Q: The target is a Halobacterial output domain-containing protein from Methylobacterium, possibly just one domain of it: MSYTVEITIAEPASTDEEVETRMYQLPDPYETVASASEAAAVHIASLNLKPAAVIYSVFDREGFTVASSVEELAEAG

The starting design is an 87-residue minibinder: SNALDAEEFLVLTHLFMKKMKVKSKKGRRIRRLFRRGRRENKMLYITLKKGRVTISLEGSPEVVDVSLEEFIEIVEEAVRIAAEEAN

The two are predicted to dock like this:
């Protein structure tokens, strides 16, 4: 099974009225959701950003999100 | 008003990314950029400025520009469609 990690970073721009986000994938696929989530956490730690400025998502080969740092909505099921 | 802080905008864009089932023409253009970015490992830029949301992909001249109200409507429709399919 192949999982990929997507990182989304949102920060205020130089003005108070702008928000810039950047979204990208980590370059490697992962065999398990757990290893993908761990890789995401390690990567995020290296960014040295405020926790509220970044999230990660793990998605499978079909494009479904199977884990995220913002997960409370998904766990309702 | 037509303003969101960075944390709110991050959550809004995350919801779009999670659902991505849209009917609108601009929504489908945005989805296409997201899918292409994932396929090609390119960075996607999403900027909220003065009530406008601009979406662009690294290495592509295509830019999708919508009002914040339009973007919210697109996200809400994607969530609604996903909820209908889950039930």
């Amino acid at each position: 099974m192949s999982y990929t990690v997507e990182i989304t970073i949102a920060e205020p721009a130089s003005t108070d009225e702008e928000v810039e986000t950047r979204m990208y994938q980590l370059p490697d696929p992962y065999e398990t959701v757990a290893s993908a989530s761990e890789a995401a956490a390690v990567h995020i730690a290296s960014l040295n950003l405020k926790p509220a400025a970044v999230i990660y998502s793990v998605f499978d080969r079909e494009g479904f999100t199977v884990a995220s740092s913002v997960e409370e909505l998904a766990e309702a099921g | 008003s037509n303003a969101l802080d960075a944390e709110e905008f991050l959550v809004l864009t995350h919801l779009f990314m999670k659902k991505m089932k849209v009917k609108s023409k601009k929504g489908r253009r945005i989805r296409r950029l997201f899918r292409r970015g994932r396929r090609e490992n390119k960075m996607l830029y999403i900027t909220l400025k003065k009530g406008r949301v601009t979406i662009s992909l690294e290495g592509s001249p295509e830019v999708v520009d919508v009002s914040l109200e339009e973007f919210i409507e697109i996200v809400e429709e994607a969530v609604r469609i996903a909820a209908e399919e889950a039930n």

Where do they meet?

A: The binder's first strand pairs with the target backbone at V19, T21 and M23. Its first helix lies against a surface including target T8, A10 and I55, while its second reaches target E6, M23 and Q25. All structures and binding outcomes here are computed rather than measured. From here on, residues are the binder's unless labelled as the target's.

Q: By your estimate, do D5V, H14S and L15D together strengthen, weaken or preserve binding?

A: They preserve predicted binding, so the start remains the incumbent, the best design so far. Serine keeps little of H14's packing on target I55, while D5 and L15 only graze the target to begin with. New contacts from N2 may compensate.

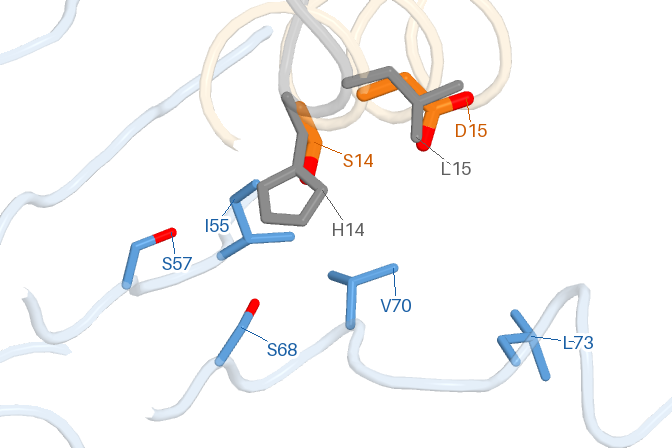
H14S and L15D near target I55, V70 and L73, with old side chains gray, new ones orange and target residues blue. These views use one predicted model apiece and draw its polar contacts as dashes; some don't hold up in repeat predictions, and the text doesn't count them.

Q: Would L10I bind any differently from the incumbent?

A: Essentially no differently, as modelled. Isoleucine covers much the same patch as leucine, including target T8, A10, V54 and I55, as suits a swap between similar hydrophobic residues.

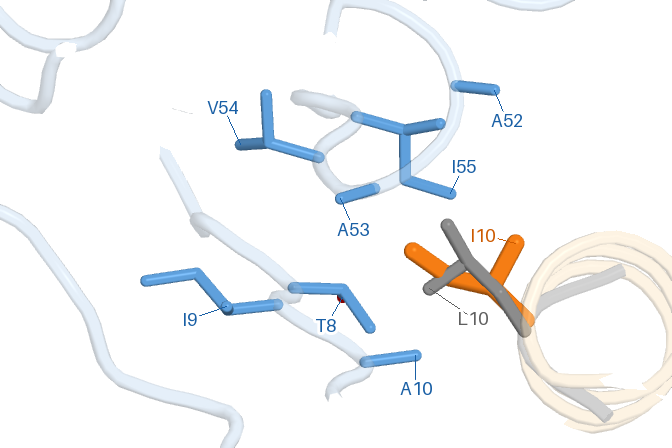
L10I beside target T8, A10, V54 and I55.

Q: Is the candidate with L10T, I46Y and K49Y a poorer binder?

A: Yes, it is predicted to be poorer. In the incumbent, L10 covers a hydrophobic patch, I46 pairs with target T21, and K49 forms a salt bridge with target E18. The candidate cannot be placed reliably, and no single mutation can be blamed.

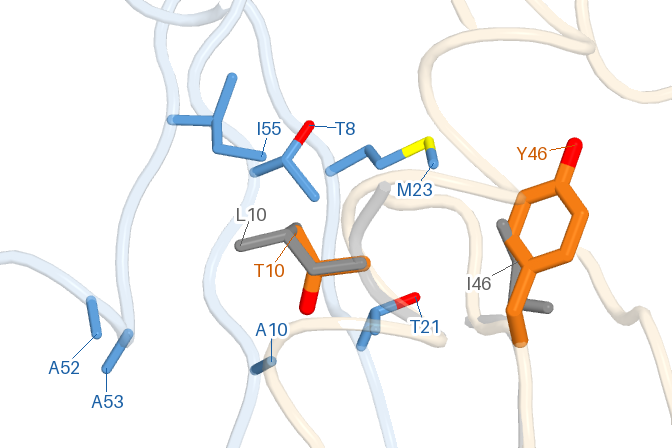
L10T and I46Y with target A10, T21 and I55.

Q: What is your estimate for L10G?

A: Binding is expected to hold. Glycine only brushes target A10 and I55, while I46 gains packing on target M23. Despite its broad contact, the leucine appears dispensable here, though the incumbent keeps it.

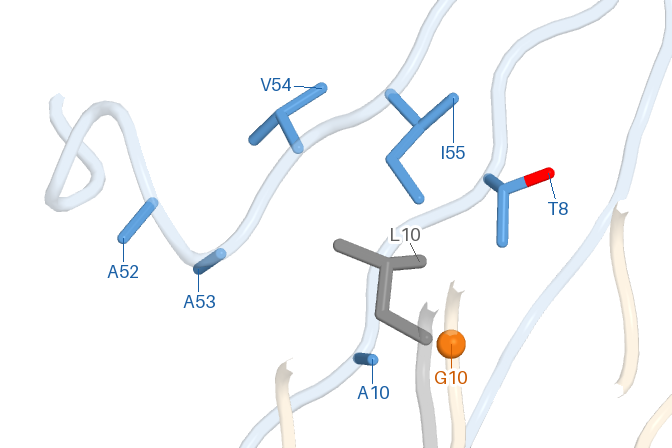
L10G beside target T8, A10 and I55.

Q: Would M17S make any difference?

A: Yes, predicted binding is far stronger, and this becomes the incumbent. Both side chains rest against target M23 from the first helix, so the contacts do not explain the gain. Perhaps the smaller residue relieves crowding.

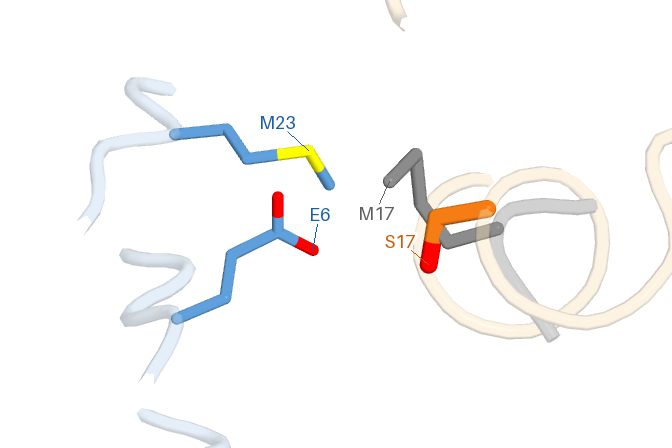
M17S beside target E6 and M23.

Q: Does adding E7A, F9M and G37K make a poorer binder?

A: No, a better one by prediction, and all three carry forward. Where glycine has no lasting contact, K37 forms a salt bridge with target E6 and leans on target M23. A7 gives up target A52, M9 keeps target V19, and S17 gains a hydrogen bond to target E6. The new charge pair plausibly helps, but its effect is not isolated.

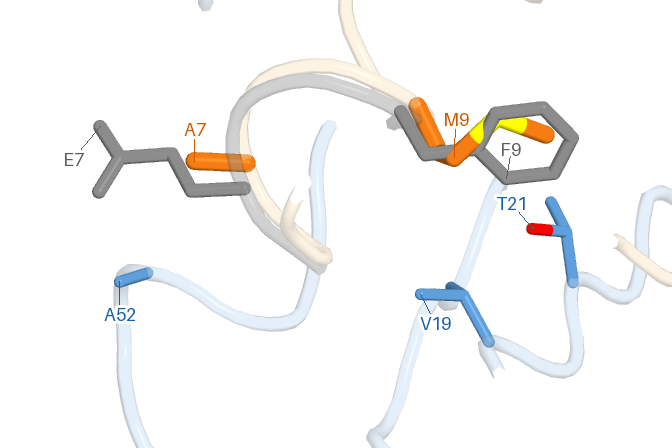
F9M and E7A with target V19, T21 and A52.

Q: Does the binder mutation I55V strengthen, weaken or preserve binding?

A: It preserves computed binding, and the incumbent stays. Neither side chain at this second-strand position steadily contacts the target.

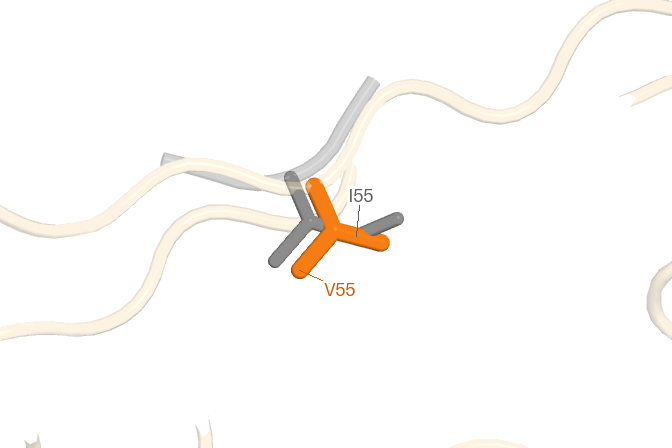
Binder I55V, with no target residue close enough to draw.

Q: Would M9F, T13I and K42P together change binding?

A: Not appreciably, by prediction. F9 keeps target V19 and adds target T21, which residue 13 touches as either threonine or isoleucine. Loop position 42 stays peripheral. Contacts elsewhere come and go, and the mutations are not kept.

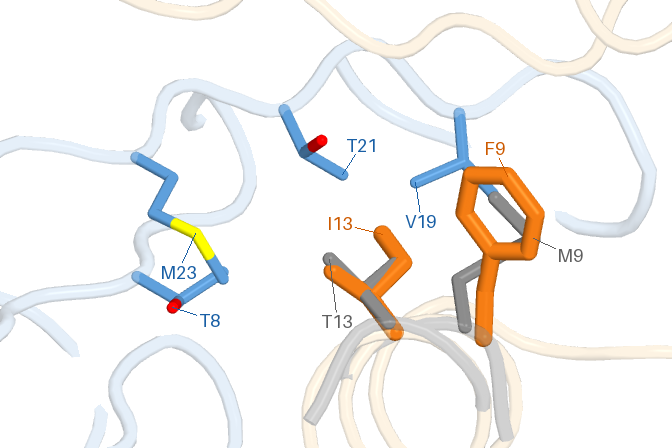
T13I and M9F with target T8, V19, T21 and M23.

Q: Is the F34A candidate a poorer binder?

A: Yes, far poorer as modelled. F34 reaches from the second helix to target M23, and alanine loses that contact. R38 also loses its salt bridge to target E6 and its hydrogen bond to the backbone of target G63, suggesting that the ring helps position this helix.

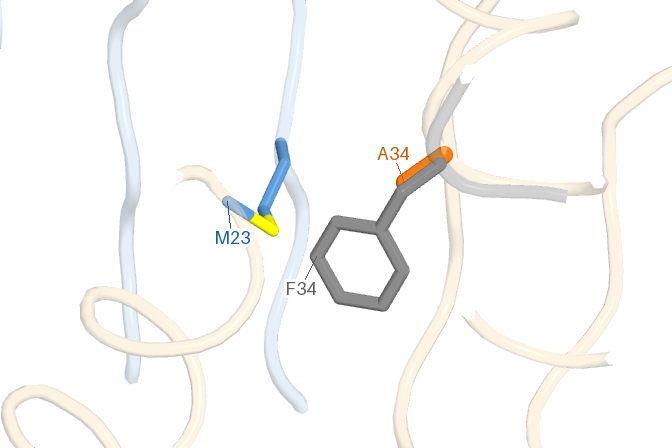
F34A beside target M23.

Q: Which way would you estimate L44F moves binding?

A: It weakens predicted binding. This first-strand residue keeps its backbone hydrogen bond to target M23 and adds packing there, but the first helix loses contacts with target I9, E11 and I55. The larger ring may shift how the binder sits.

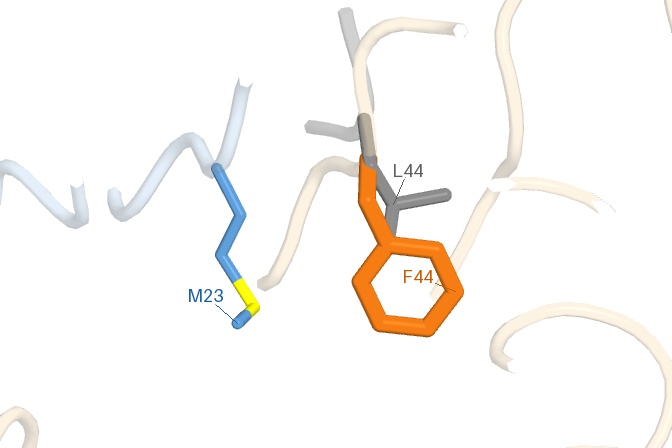
L44F beside target M23.

Q: Would K19Y bind any differently?

A: Yes, more strongly by prediction, and it joins the incumbent. K19, on the first helix, hydrogen-bonds to the backbone of target E62 and touches target G63 and F64, whereas tyrosine makes no persistent contact. The benefit may be indirect: T13 gains packing on target T8, L44 on target M23, and K37 hydrogen-bonds to target Q25.

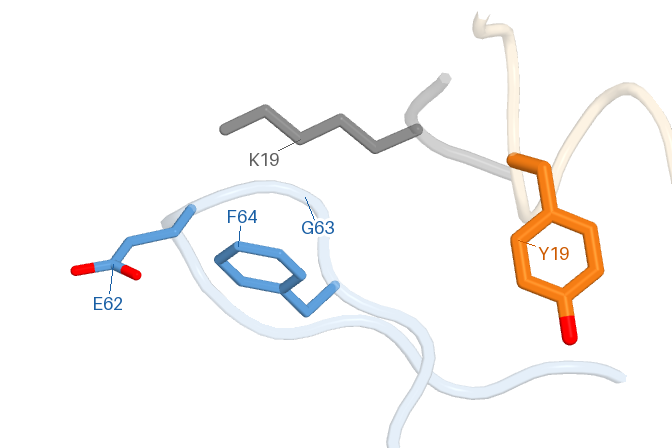
K19Y with target E62, G63 and F64.

Q: Is the candidate with A3S, S17A and I55V poorer?

A: No, it is computed to be equivalent, and the incumbent stands. Positions 3 and 55 stay off the interface. A17 loses the hydrogen bond to target E6 but still meets target M23, which fits small size mattering more here than the hydroxyl.

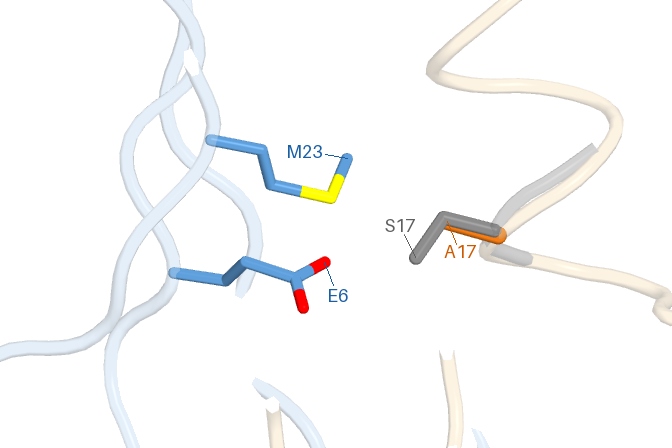
S17A beside target E6 and M23.

Q: What do you estimate for D5E?

A: Predicted binding is preserved. This loop residue keeps its negative charge and only skims target V19 either way.

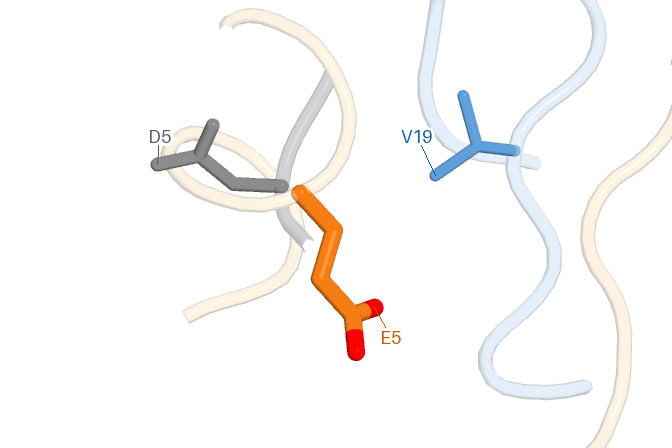
D5E near target V19.

Q: Would H14Y alter binding?

A: Essentially not, as modelled, so H14 stays. Histidine touches target I55 and hydrogen-bonds to target S57. Tyrosine spreads farther, reaching target V70 and hydrogen-bonding instead to target S68 and E71. A wider footprint need not bring an advantage.

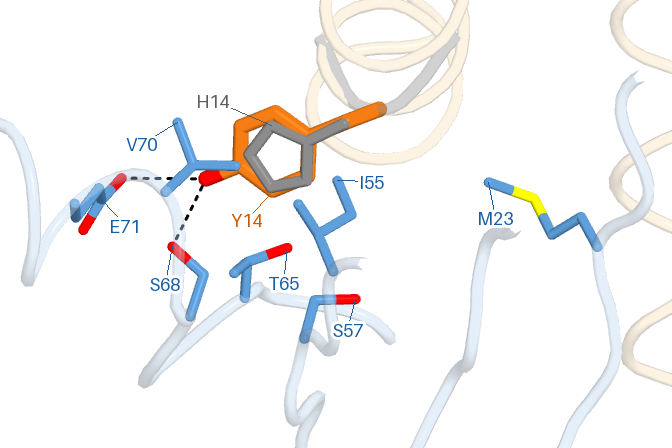
H14Y among target I55, S57, S68, V70 and E71.

Q: Does F34G make a poorer binder?

A: Yes, it is expected to be poorer. The ring's contact with target M23 disappears, as does packing by T13, L44 and L48. As with alanine, missing bulk is a likely cause, and glycine may also loosen the helix.

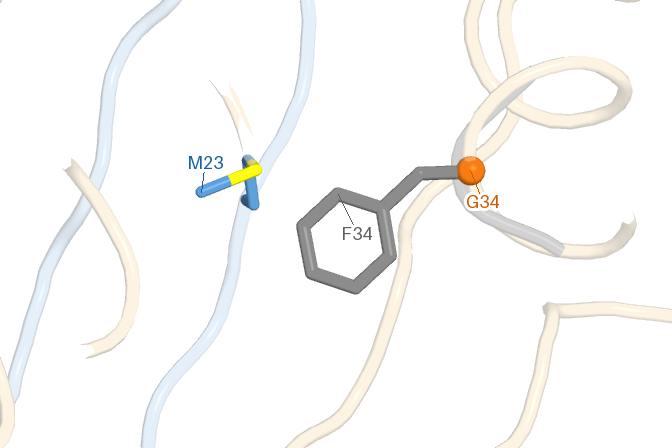
F34G beside target M23.

Q: Does L44D strengthen, weaken or preserve binding?

A: It greatly weakens predicted binding. Aspartate retains the backbone hydrogen bond and packing with target M23, but A6 loses target A10, E11 and P12. A charge against that hydrophobic methionine is probably costly. Together with L44F, this suggests that both size and polarity matter here.

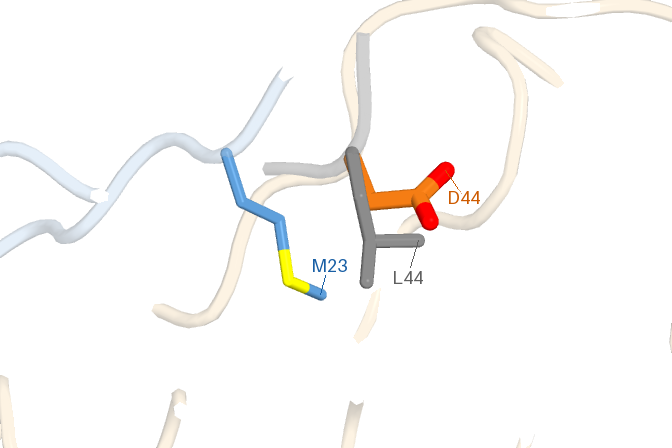
L44D beside target M23.

Q: Would M43E bind any differently?

A: No, about the same by prediction. This loop position still lies against target R22 and Y24, and glutamate adds a salt bridge to that arginine. Competition from water may limit its value, and L44 loses its packing on target M23.

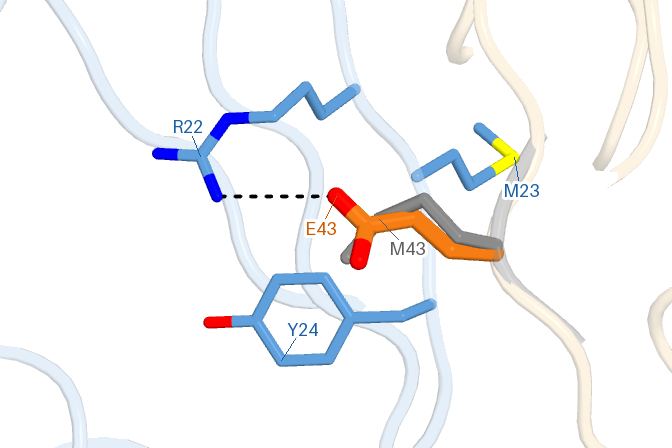
M43E with target R22, M23 and Y24.

Q: Is M43Y a poorer binder than the incumbent?

A: No, it is modelled as equivalent, and M43 stays. Tyrosine meets the same target R22 and Y24, so the position seems to accept quite different chemistry.

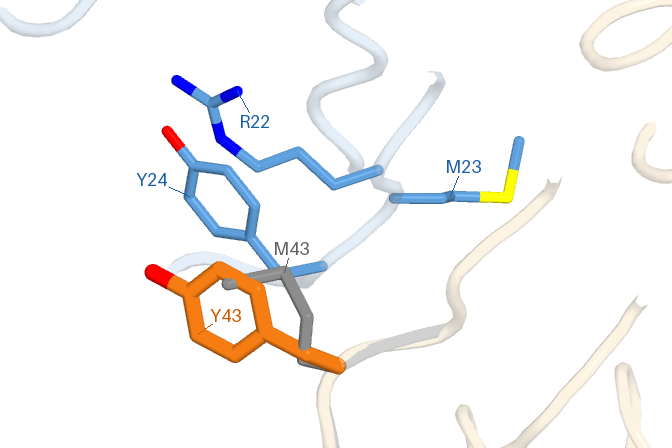
M43Y with target R22, M23 and Y24.

Q: What is your estimate for L10F, F34H and I46E together?

A: Predicted binding is far weaker. The incumbent's residues cover the patch around target A10, target M23 and target T21, respectively. No dependable arrangement emerges for the candidate, so its contacts are unknown. Added bulk at 10 or polarity at 34 and 46 could contribute, but their effects cannot be separated.

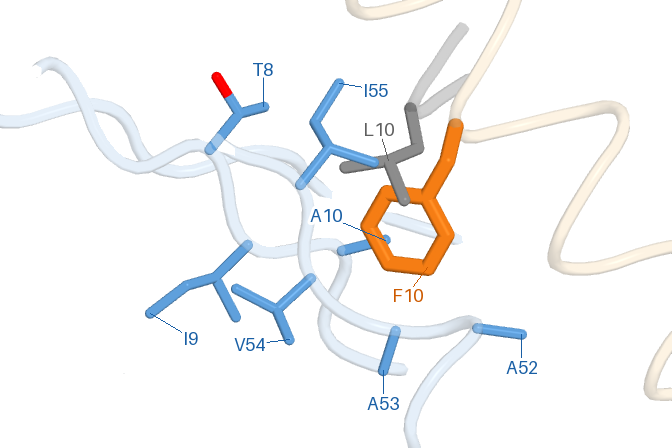
L10F with target T8, A10, V54 and I55.

Q: Which design comes out best overall?

A: The one carrying E7A, F9M, M17S, K19Y and G37K, predicted to bind far better than the start, with a confidently modelled interface: SNALDAAEMLVLTHLFSKYMKVKSKKGRRIRRLFRRKRRENKMLYITLKKGRVTISLEGSPEVVDVSLEEFIEIVEEAVRIAAEEAN

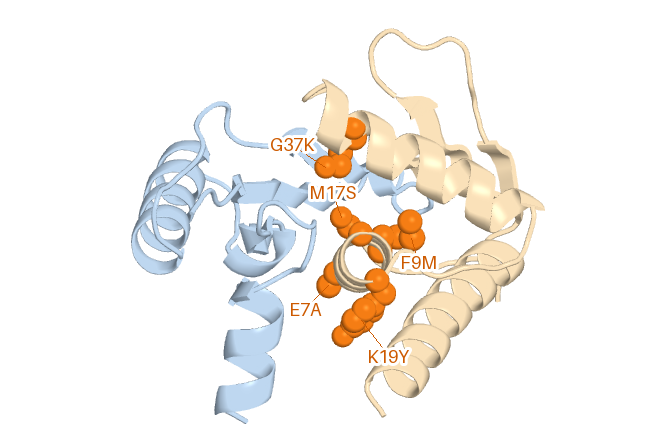
The final complex, with the target pale blue, the binder pale orange and side chains that differ from the start as orange spheres.

Q: What does this target want from a binder?

A: The predictions favor a strand whose residues 44, 46 and 48 pair with the backbone of target M23, T21 and V19, and a well-fitted set of side chains around target M23. That means a small residue at 17, phenylalanine at 34 and leucine at 44. The favored design also sets positive K37 and R38 against target E6, although K37's benefit is seen only alongside A7 and M9. Tyrosine is preferred to lysine at 19, apparently indirectly.

Positions 5, 14 and 43 look tolerant, and 10 accepts isoleucine or glycine. The predictions argue against methionine at 17, shrinking 34, and phenylalanine or aspartate at 44. Both combinations that alter 10 and 46 together also fare poorly. Above all, they favor a good fit around target M23 over extra contacts at the edges.